Researcher: A tryptophan in a loop marks this site on the Mll5951 protein from Alphaproteobacteria, where nonpolar side chains mix with acidic ones.

The target sequence is: MIETLESNHPSAYSLTMPFARKLILHVPVSDETLLDGFVEQCLNDGVSLVAVVGPGCARVEDIIDEIVVGDGSDETRFISTTSHPDEPFEDVLNMARAWEFERGDPVEEVRL

The starting minibinder, of 83 residues, is: MVKLKIFDPEFSNDPEEKRLKYKMIKHLKYLYILIEVLGMGEVELNGDRLKGIYNGDGIVTVYDKENEEIYIFSLEEIKELIQ

Modelled complex:
């Protein structure tokens, strides 16, 4: 019996694959309460950019910003966020690839 | 009357100033990518609170819609702030 081949380990054990440093988050999200856990995982994994795409993206961007800031007591918490309600996807992808000035960093798409 | 302000990134215990600093650094980082990395000669970046304008002269103006204040940055200043 080999249970170690499954890729969905709980994040509490720190053995799951981390997010890439640059994410494109597609909206609508299935449940906005998932955003808390998503943001904390992003912070834990060192995500530098979350580009939010789709209708209603500005609201989701605001929610992410509020979770990152919290009560403001931890100023090391920071994630750049952008909103793209009607931009061609290729343009968003090109912007995300340019982020952090290192062209080799991958961009990962996320749907919640 | 719109008031010119100097952005101080260093510290504050005021929650409103902390929130502005967060939004400003986020906005400036995006502006820098568009201008310096993607090479856009003119940029208007309009967020929920902040509106950034660049007209190709090495100067970025950011308008804070909430406080009705403007901030002026050189590209060199932005590079230092976003590190």
């Amino acid at each position: 019996m080999i249970e170690t081949l499954e890729s969905n380990h709980p994040s509490a054990y720190s053995l799951t694959m981390p997010f890439a440093r640059k994410l494109i988050l597609h909206v609508p999200v299935s449940d906005e309460t998932l955003l808390d856990g998503f943001v904390e995982q992003c912070l834990n994994d060192g995500v530098s950019l979350v580009a939010v795409v789709g209708p209603g993206c500005a609201r989701v961007e605001d929610i992410i910003d509020e979770i990152v800031v919290g009560d403001g007591s931890d100023e090391t918490r920071f994630i750049s966020t952008t909103s793209h309600p009607d931009e061609p996807f290729e343009d968003v992808l090109n912007m995300a690839r340019a982020w952090e000035f290192e062209r080799g960093d991958p961009v990962e798409e996320v749907r919640l | 009357m719109v008031k010119l302000k100097i952005f101080d990134p260093e510290f504050s215990n005021d929650p409103e100033e902390k929130r502005l600093k967060y939004k400003m650094i986020k906005h400036l980082k995006y502006l820098y990518i568009l201008i310096e990395v993607l090479g856009m000669g003119e940029v208007e970046l309009n967020g929920d609170r902040l509106k950034g304008i660049y007209n190709g002269d090495g100067i970025v103006t950011v308008y804070d819609k909430e406080n009705e204040e403007i901030y002026i940055f050189s590209l060199e200043e932005i590079k230092e702030l976003i590190q």

How do they meet?

Modeller: Every structure and binding outcome here comes from prediction, and none from measurement. The binder lays its first helix across the site. Its Tyr22 rests on the target's Asp65, Val68, Val69 and Phe78, its Lys26 pairs with target Glu61 and Asp65, and its Tyr30 and Ile33 meet that tryptophan, Trp99. Each design is made from the best so far, the incumbent, and compared with it.

Researcher: What does I25L/K26R do in that helix?

Modeller: It brings a large predicted loss. Binder Ile25 ordinarily touches target Phe78, while Lys26 adds a hydrogen bond with target Thr81 to its salt bridges. Both substitutions are conservative, yet the binder can no longer be placed reliably, and their effects cannot be separated.

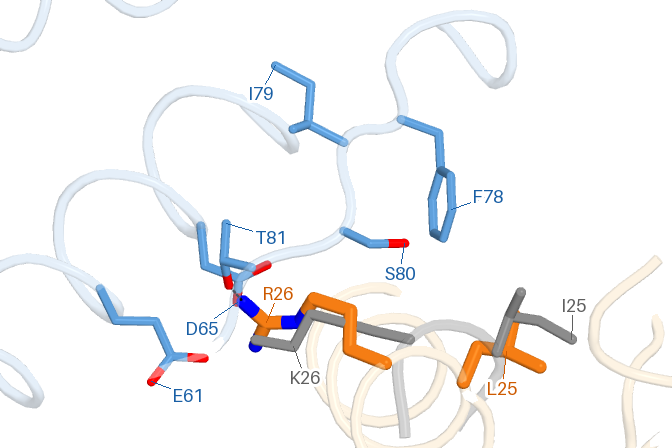
I25L/K26R near target Glu61, Asp65, Phe78 and Thr81, with old side chains gray, new ones orange and target residues blue. Each close-up shows one of several predicted models, with close polar atoms joined by dashes; the text counts only contacts that most of the models share.

Researcher: And K26W alone?

Modeller: That is far inferior by the score, with no dependable binding arrangement. Tryptophan cannot form lysine's salt bridges, and its rigid ring may fit poorly where the slender lysine lies along target Ser80 and Thr81.

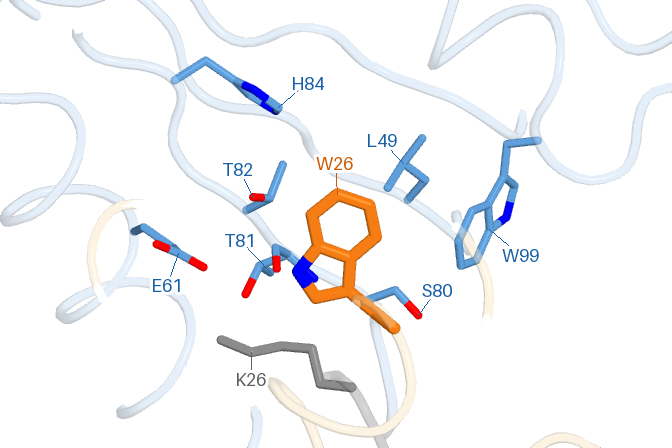
K26W beside target Glu61, Ser80, Thr81 and Thr82.

Researcher: What about D48S, in a binder loop?

Modeller: A predicted gain, and this design becomes the incumbent. Binder Asp48 sits near target Asp62, negative against negative. Serine removes that likely repulsion and hydrogen-bonds to Asp62 instead. Elsewhere, binder Arg19 gains a hydrogen bond to the target's Gly70 backbone, and binder Lys29 loses its salt bridge to target Glu100.

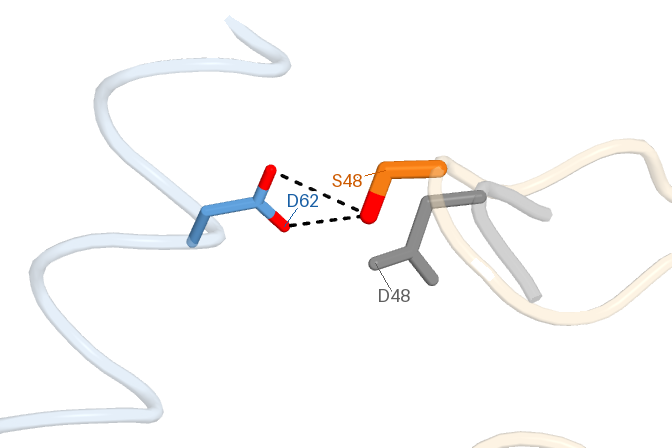
D48S beside target Asp62.

Researcher: Back on the helix, how does I33F fare?

Modeller: It is superior by the score and is carried forward. Isoleucine touches target Trp99 and Glu100, whereas phenylalanine lies against Met95, Ala98 and Trp99, so the broader ring probably covers this nonpolar patch better. Binder Lys23 also gains a salt bridge to target Asp62, although some contacts lapse, including the new hydrogen bond from binder Arg19.

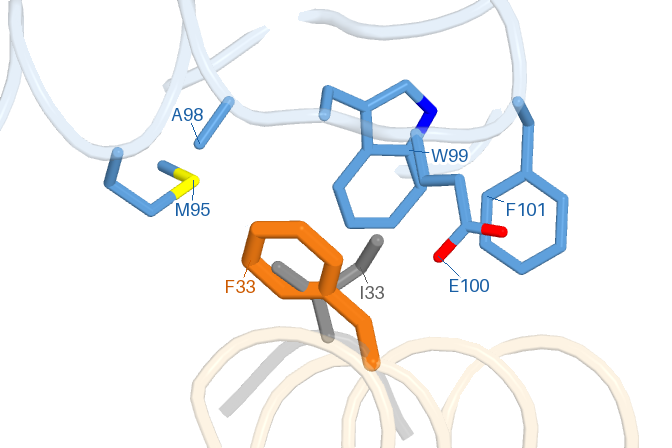
I33F among target Met95, Ala98, Trp99 and Glu100.

Researcher: What happens with K29Q/F33I?

Modeller: The pair gives a predicted loss. Binder Gln29 still touches target Trp99 but trades lysine's contact with target Phe78 for a hydrogen bond to Ser80. Binder Ile33 fails to reach target Met95. Undoing the phenylalanine plausibly costs something, leaving the glutamine's own effect unclear.

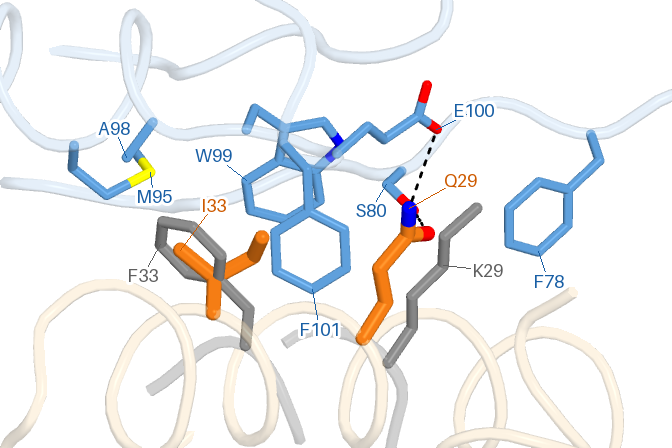
K29Q/F33I with target Phe78, Ser80, Met95 and Trp99.

Researcher: How about K26D?

Modeller: The predicted loss is large, and no trustworthy complex emerges. Aspartate puts a negative charge where lysine pairs with target Glu61 and Asp65, presumably turning attraction into repulsion.

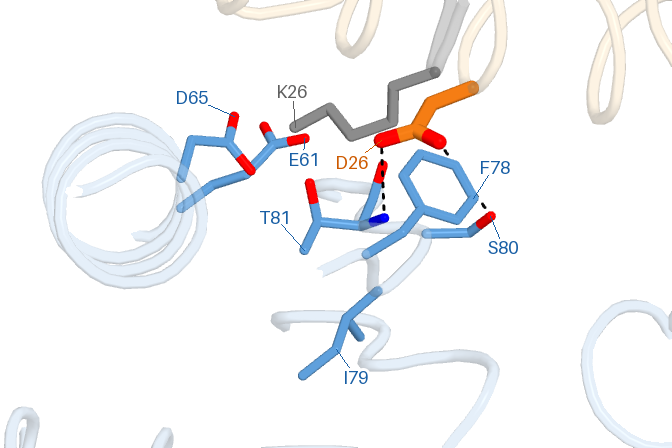
K26D near target Glu61, Asp65 and Thr81.

Researcher: And L38K, farther along the helix?

Modeller: It is about level by the score, so the incumbent stays. Binder Leu38 only grazes target Ala98, and lysine finds no lasting partner, which suggests that the position lies at the interface's margin.

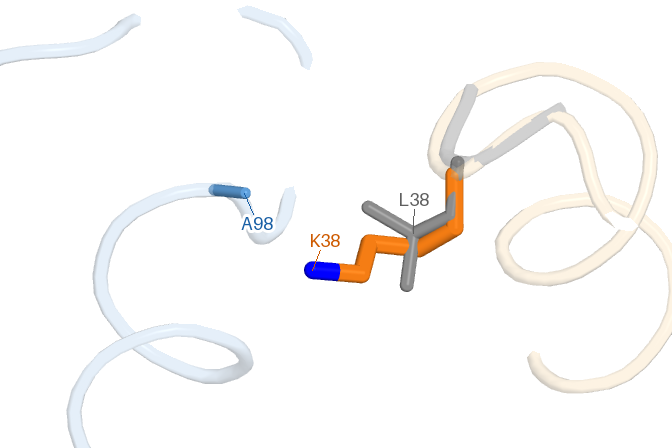
L38K near target Ala98.

Researcher: What comes of Y22H/F33S?

Modeller: A large predicted loss, with the binder's placement uncertain. Besides its packing, binder Tyr22 hydrogen-bonds to the backbone of target Ile79. Histidine is shorter and more polar, and serine has no ring to cover target Met95, Ala98 and Trp99. Either substitution, or both, could be responsible.

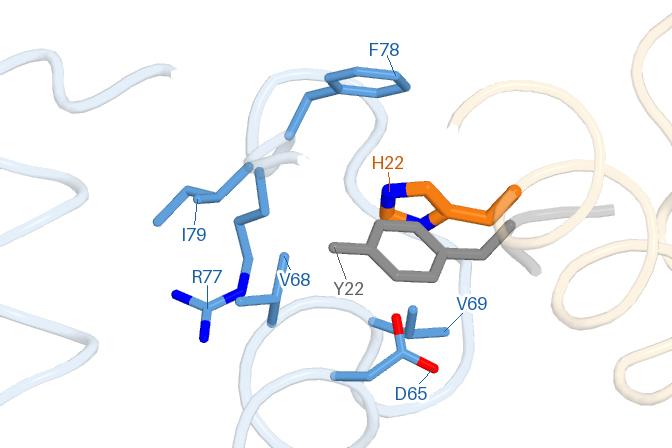
Y22H among target Asp65, Val68, Val69, Phe78 and Ile79.

Researcher: How does F11Y/F33R compare?

Modeller: It is far inferior by the score and yields no reliable docking. In the incumbent, the binder's loop residue Phe11 leans on target Glu75. Tyrosine adds only a hydroxyl there, while arginine brings charge to the nonpolar patch under binder Phe33. That makes arginine the likelier cause, though it is not isolated.

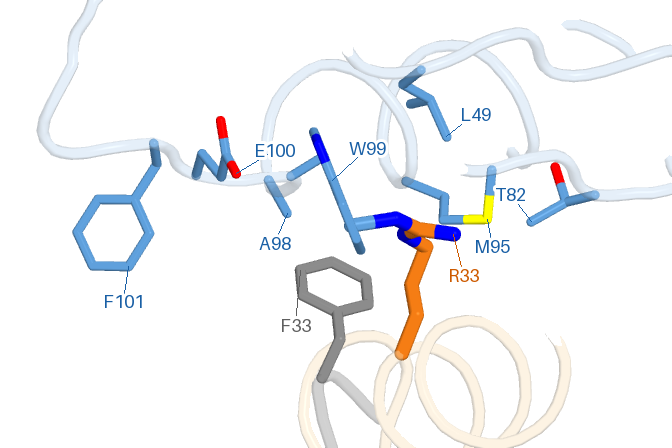
F33R near target Met95, Ala98, Trp99 and Glu100.

Researcher: What does I25V change?

Modeller: There is no clear predicted gain or loss, and isoleucine stays. Valine still rests against target Phe78, so the smaller branched side chain seems sufficient. Binder Lys26 adds contacts with target Asp65 and the Thr81 backbone, without evident benefit.

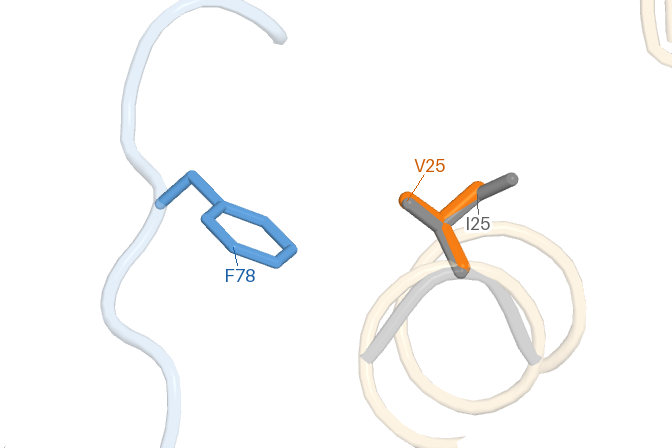
I25V beside target Phe78.

Researcher: And F33Y/S48H?

Modeller: That design suffers a large predicted loss. Binder Tyr33 keeps the ring's packing and adds a hydrogen bond to the target's Met95 backbone, but binder His48 loses serine's bond to target Asp62. Among other shifts, binder Lys23 leaves target Asp62 and Asp65 for Glu66. Disruption along this acidic stretch may explain the result, but a cost from tyrosine cannot be excluded.

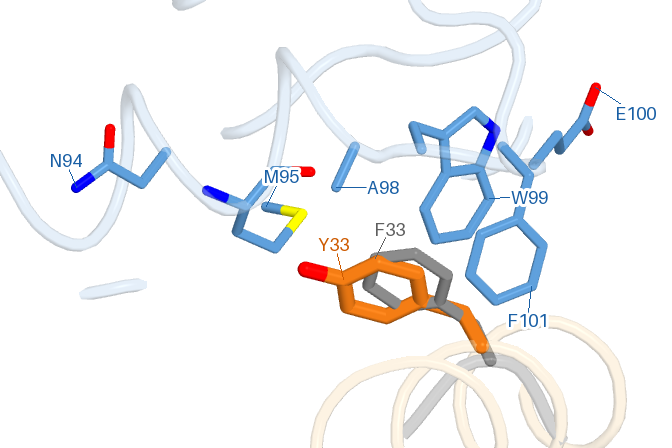
F33Y with target Met95, Ala98 and Trp99.

Researcher: What about E36V, in the first helix?

Modeller: By the score it is essentially unchanged, and it is not kept. Neither glutamate nor valine holds a contact with the target. Binder Phe11 slips off target Glu75 at no apparent cost.

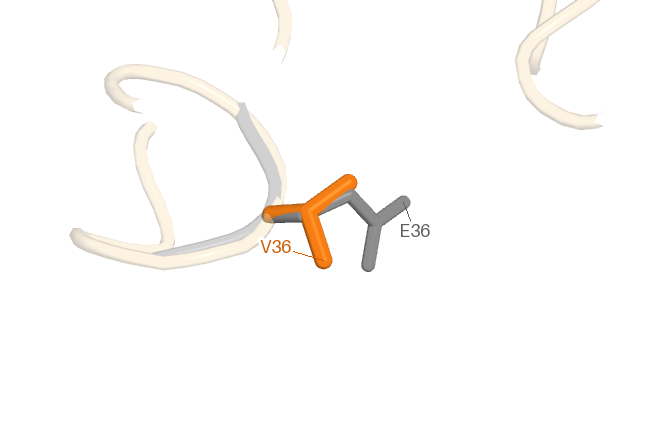
E36V, with no target residue close enough to be drawn.

Researcher: How does F11T do?

Modeller: It roughly ties with the incumbent, which remains. Threonine still touches target Glu75 and also hydrogen-bonds to it. This loop position apparently needs no aromatic ring, and the extra bond brings no clear reward.

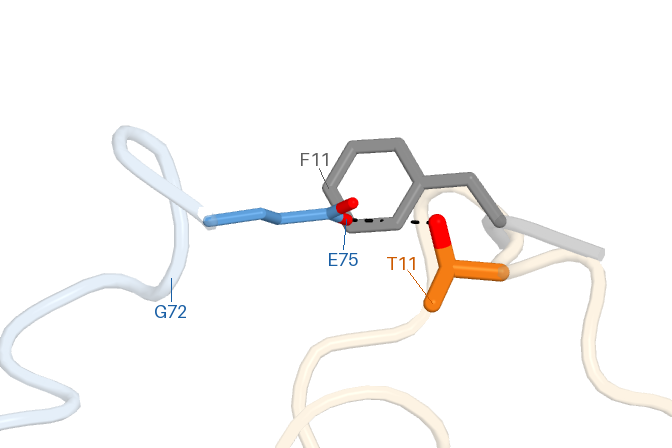
F11T near target Gly72 and Glu75.

Researcher: And F11P/R19M?

Modeller: It is superior by the score and becomes the incumbent. On the helix, binder Met19 replaces arginine's salt bridge to target Glu66 with packing against Asp65, Glu66 and Val69. Binder Pro11 still touches target Glu75, whose salt bridge passes from binder Lys21 to Lys18. Methionine's flexible nonpolar chain may suit the surface around target Val69, but neither substitution can be credited alone.

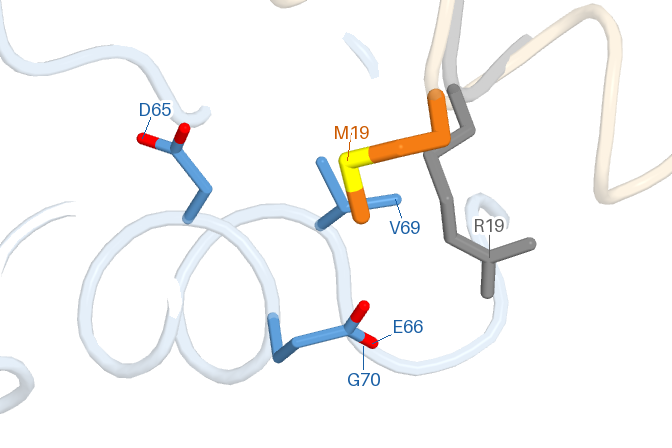
R19M beside target Asp65, Glu66, Val69 and Gly70.

Researcher: What does L38V give?

Modeller: No appreciable predicted change, so leucine remains. Valine gives up the faint touch on target Ala98, again suggesting that this contact contributes little.

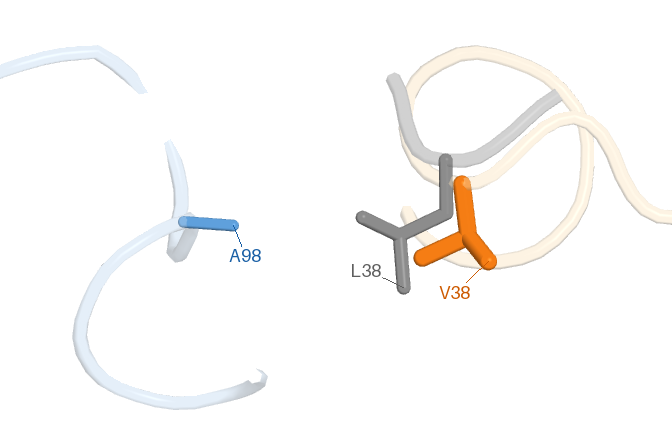
L38V near target Ala98.

Researcher: How about Y22G/I82R?

Modeller: It is far inferior by the score, with no credible bound arrangement. Glycine removes binder Tyr22's packing and hydrogen bond, and may loosen the helix. Binder Ile82, in the second helix, has no stable target contact, so the missing tyrosine is the likelier cause, although arginine could disturb the fold.

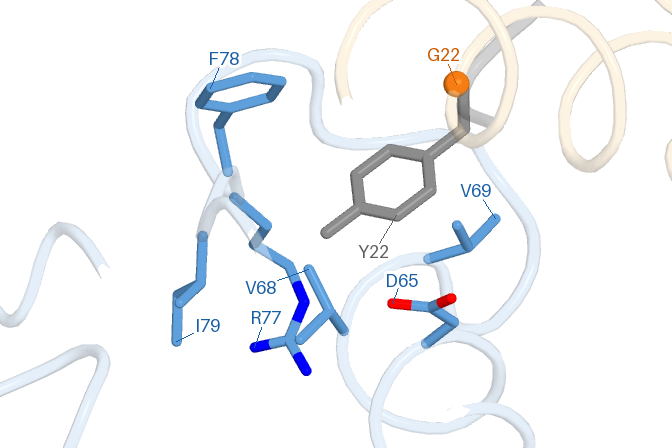
Y22G among target Asp65, Val68, Val69, Phe78 and Ile79.

Researcher: Which design is best overall?

Modeller: The one carrying F11P/R19M/I33F/D48S, a large predicted gain over the start, with a confidently modelled interface.

Its sequence is: MVKLKIFDPEPSNDPEEKMLKYKMIKHLKYLYFLIEVLGMGEVELNGSRLKGIYNGDGIVTVYDKENEEIYIFSLEEIKELIQ

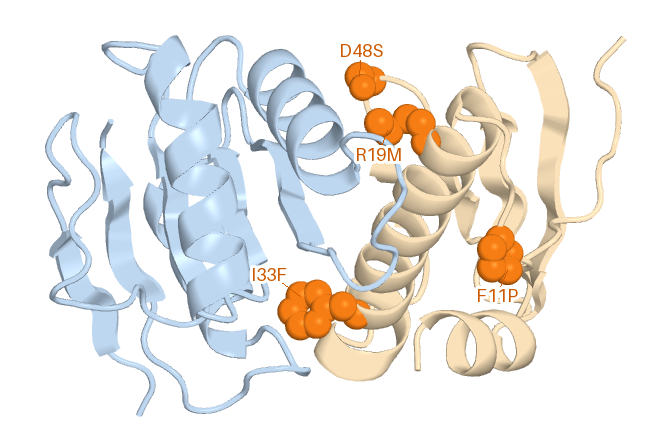
The whole final complex, with the target pale blue, the binder pale orange and the F11P/R19M/I33F/D48S side chains as orange spheres.

Researcher: What does this target want from a binder?

Modeller: The predictions favor a helix that offers positive charge to the target's acids and nonpolar side chains to its hydrophobic patches. Binder Lys26 serves target Glu61, Asp65 and Thr81, with binder Lys23 pairing alongside. Phenylalanine at binder position 33 covers target Met95, Ala98 and Trp99, and a small, neutral hydrogen-bonding residue, serine, suits position 48 opposite target Asp62. Binder Tyr22 and Met19 also appear favored around target Val69, though that evidence comes from paired substitutions.

Binder positions 11, 36 and 38 look tolerant, and position 25 accepts valine. The predictions argue against replacing Lys26, shrinking Tyr22, putting a small or charged side chain at position 33, or facing the target's acids with another acid.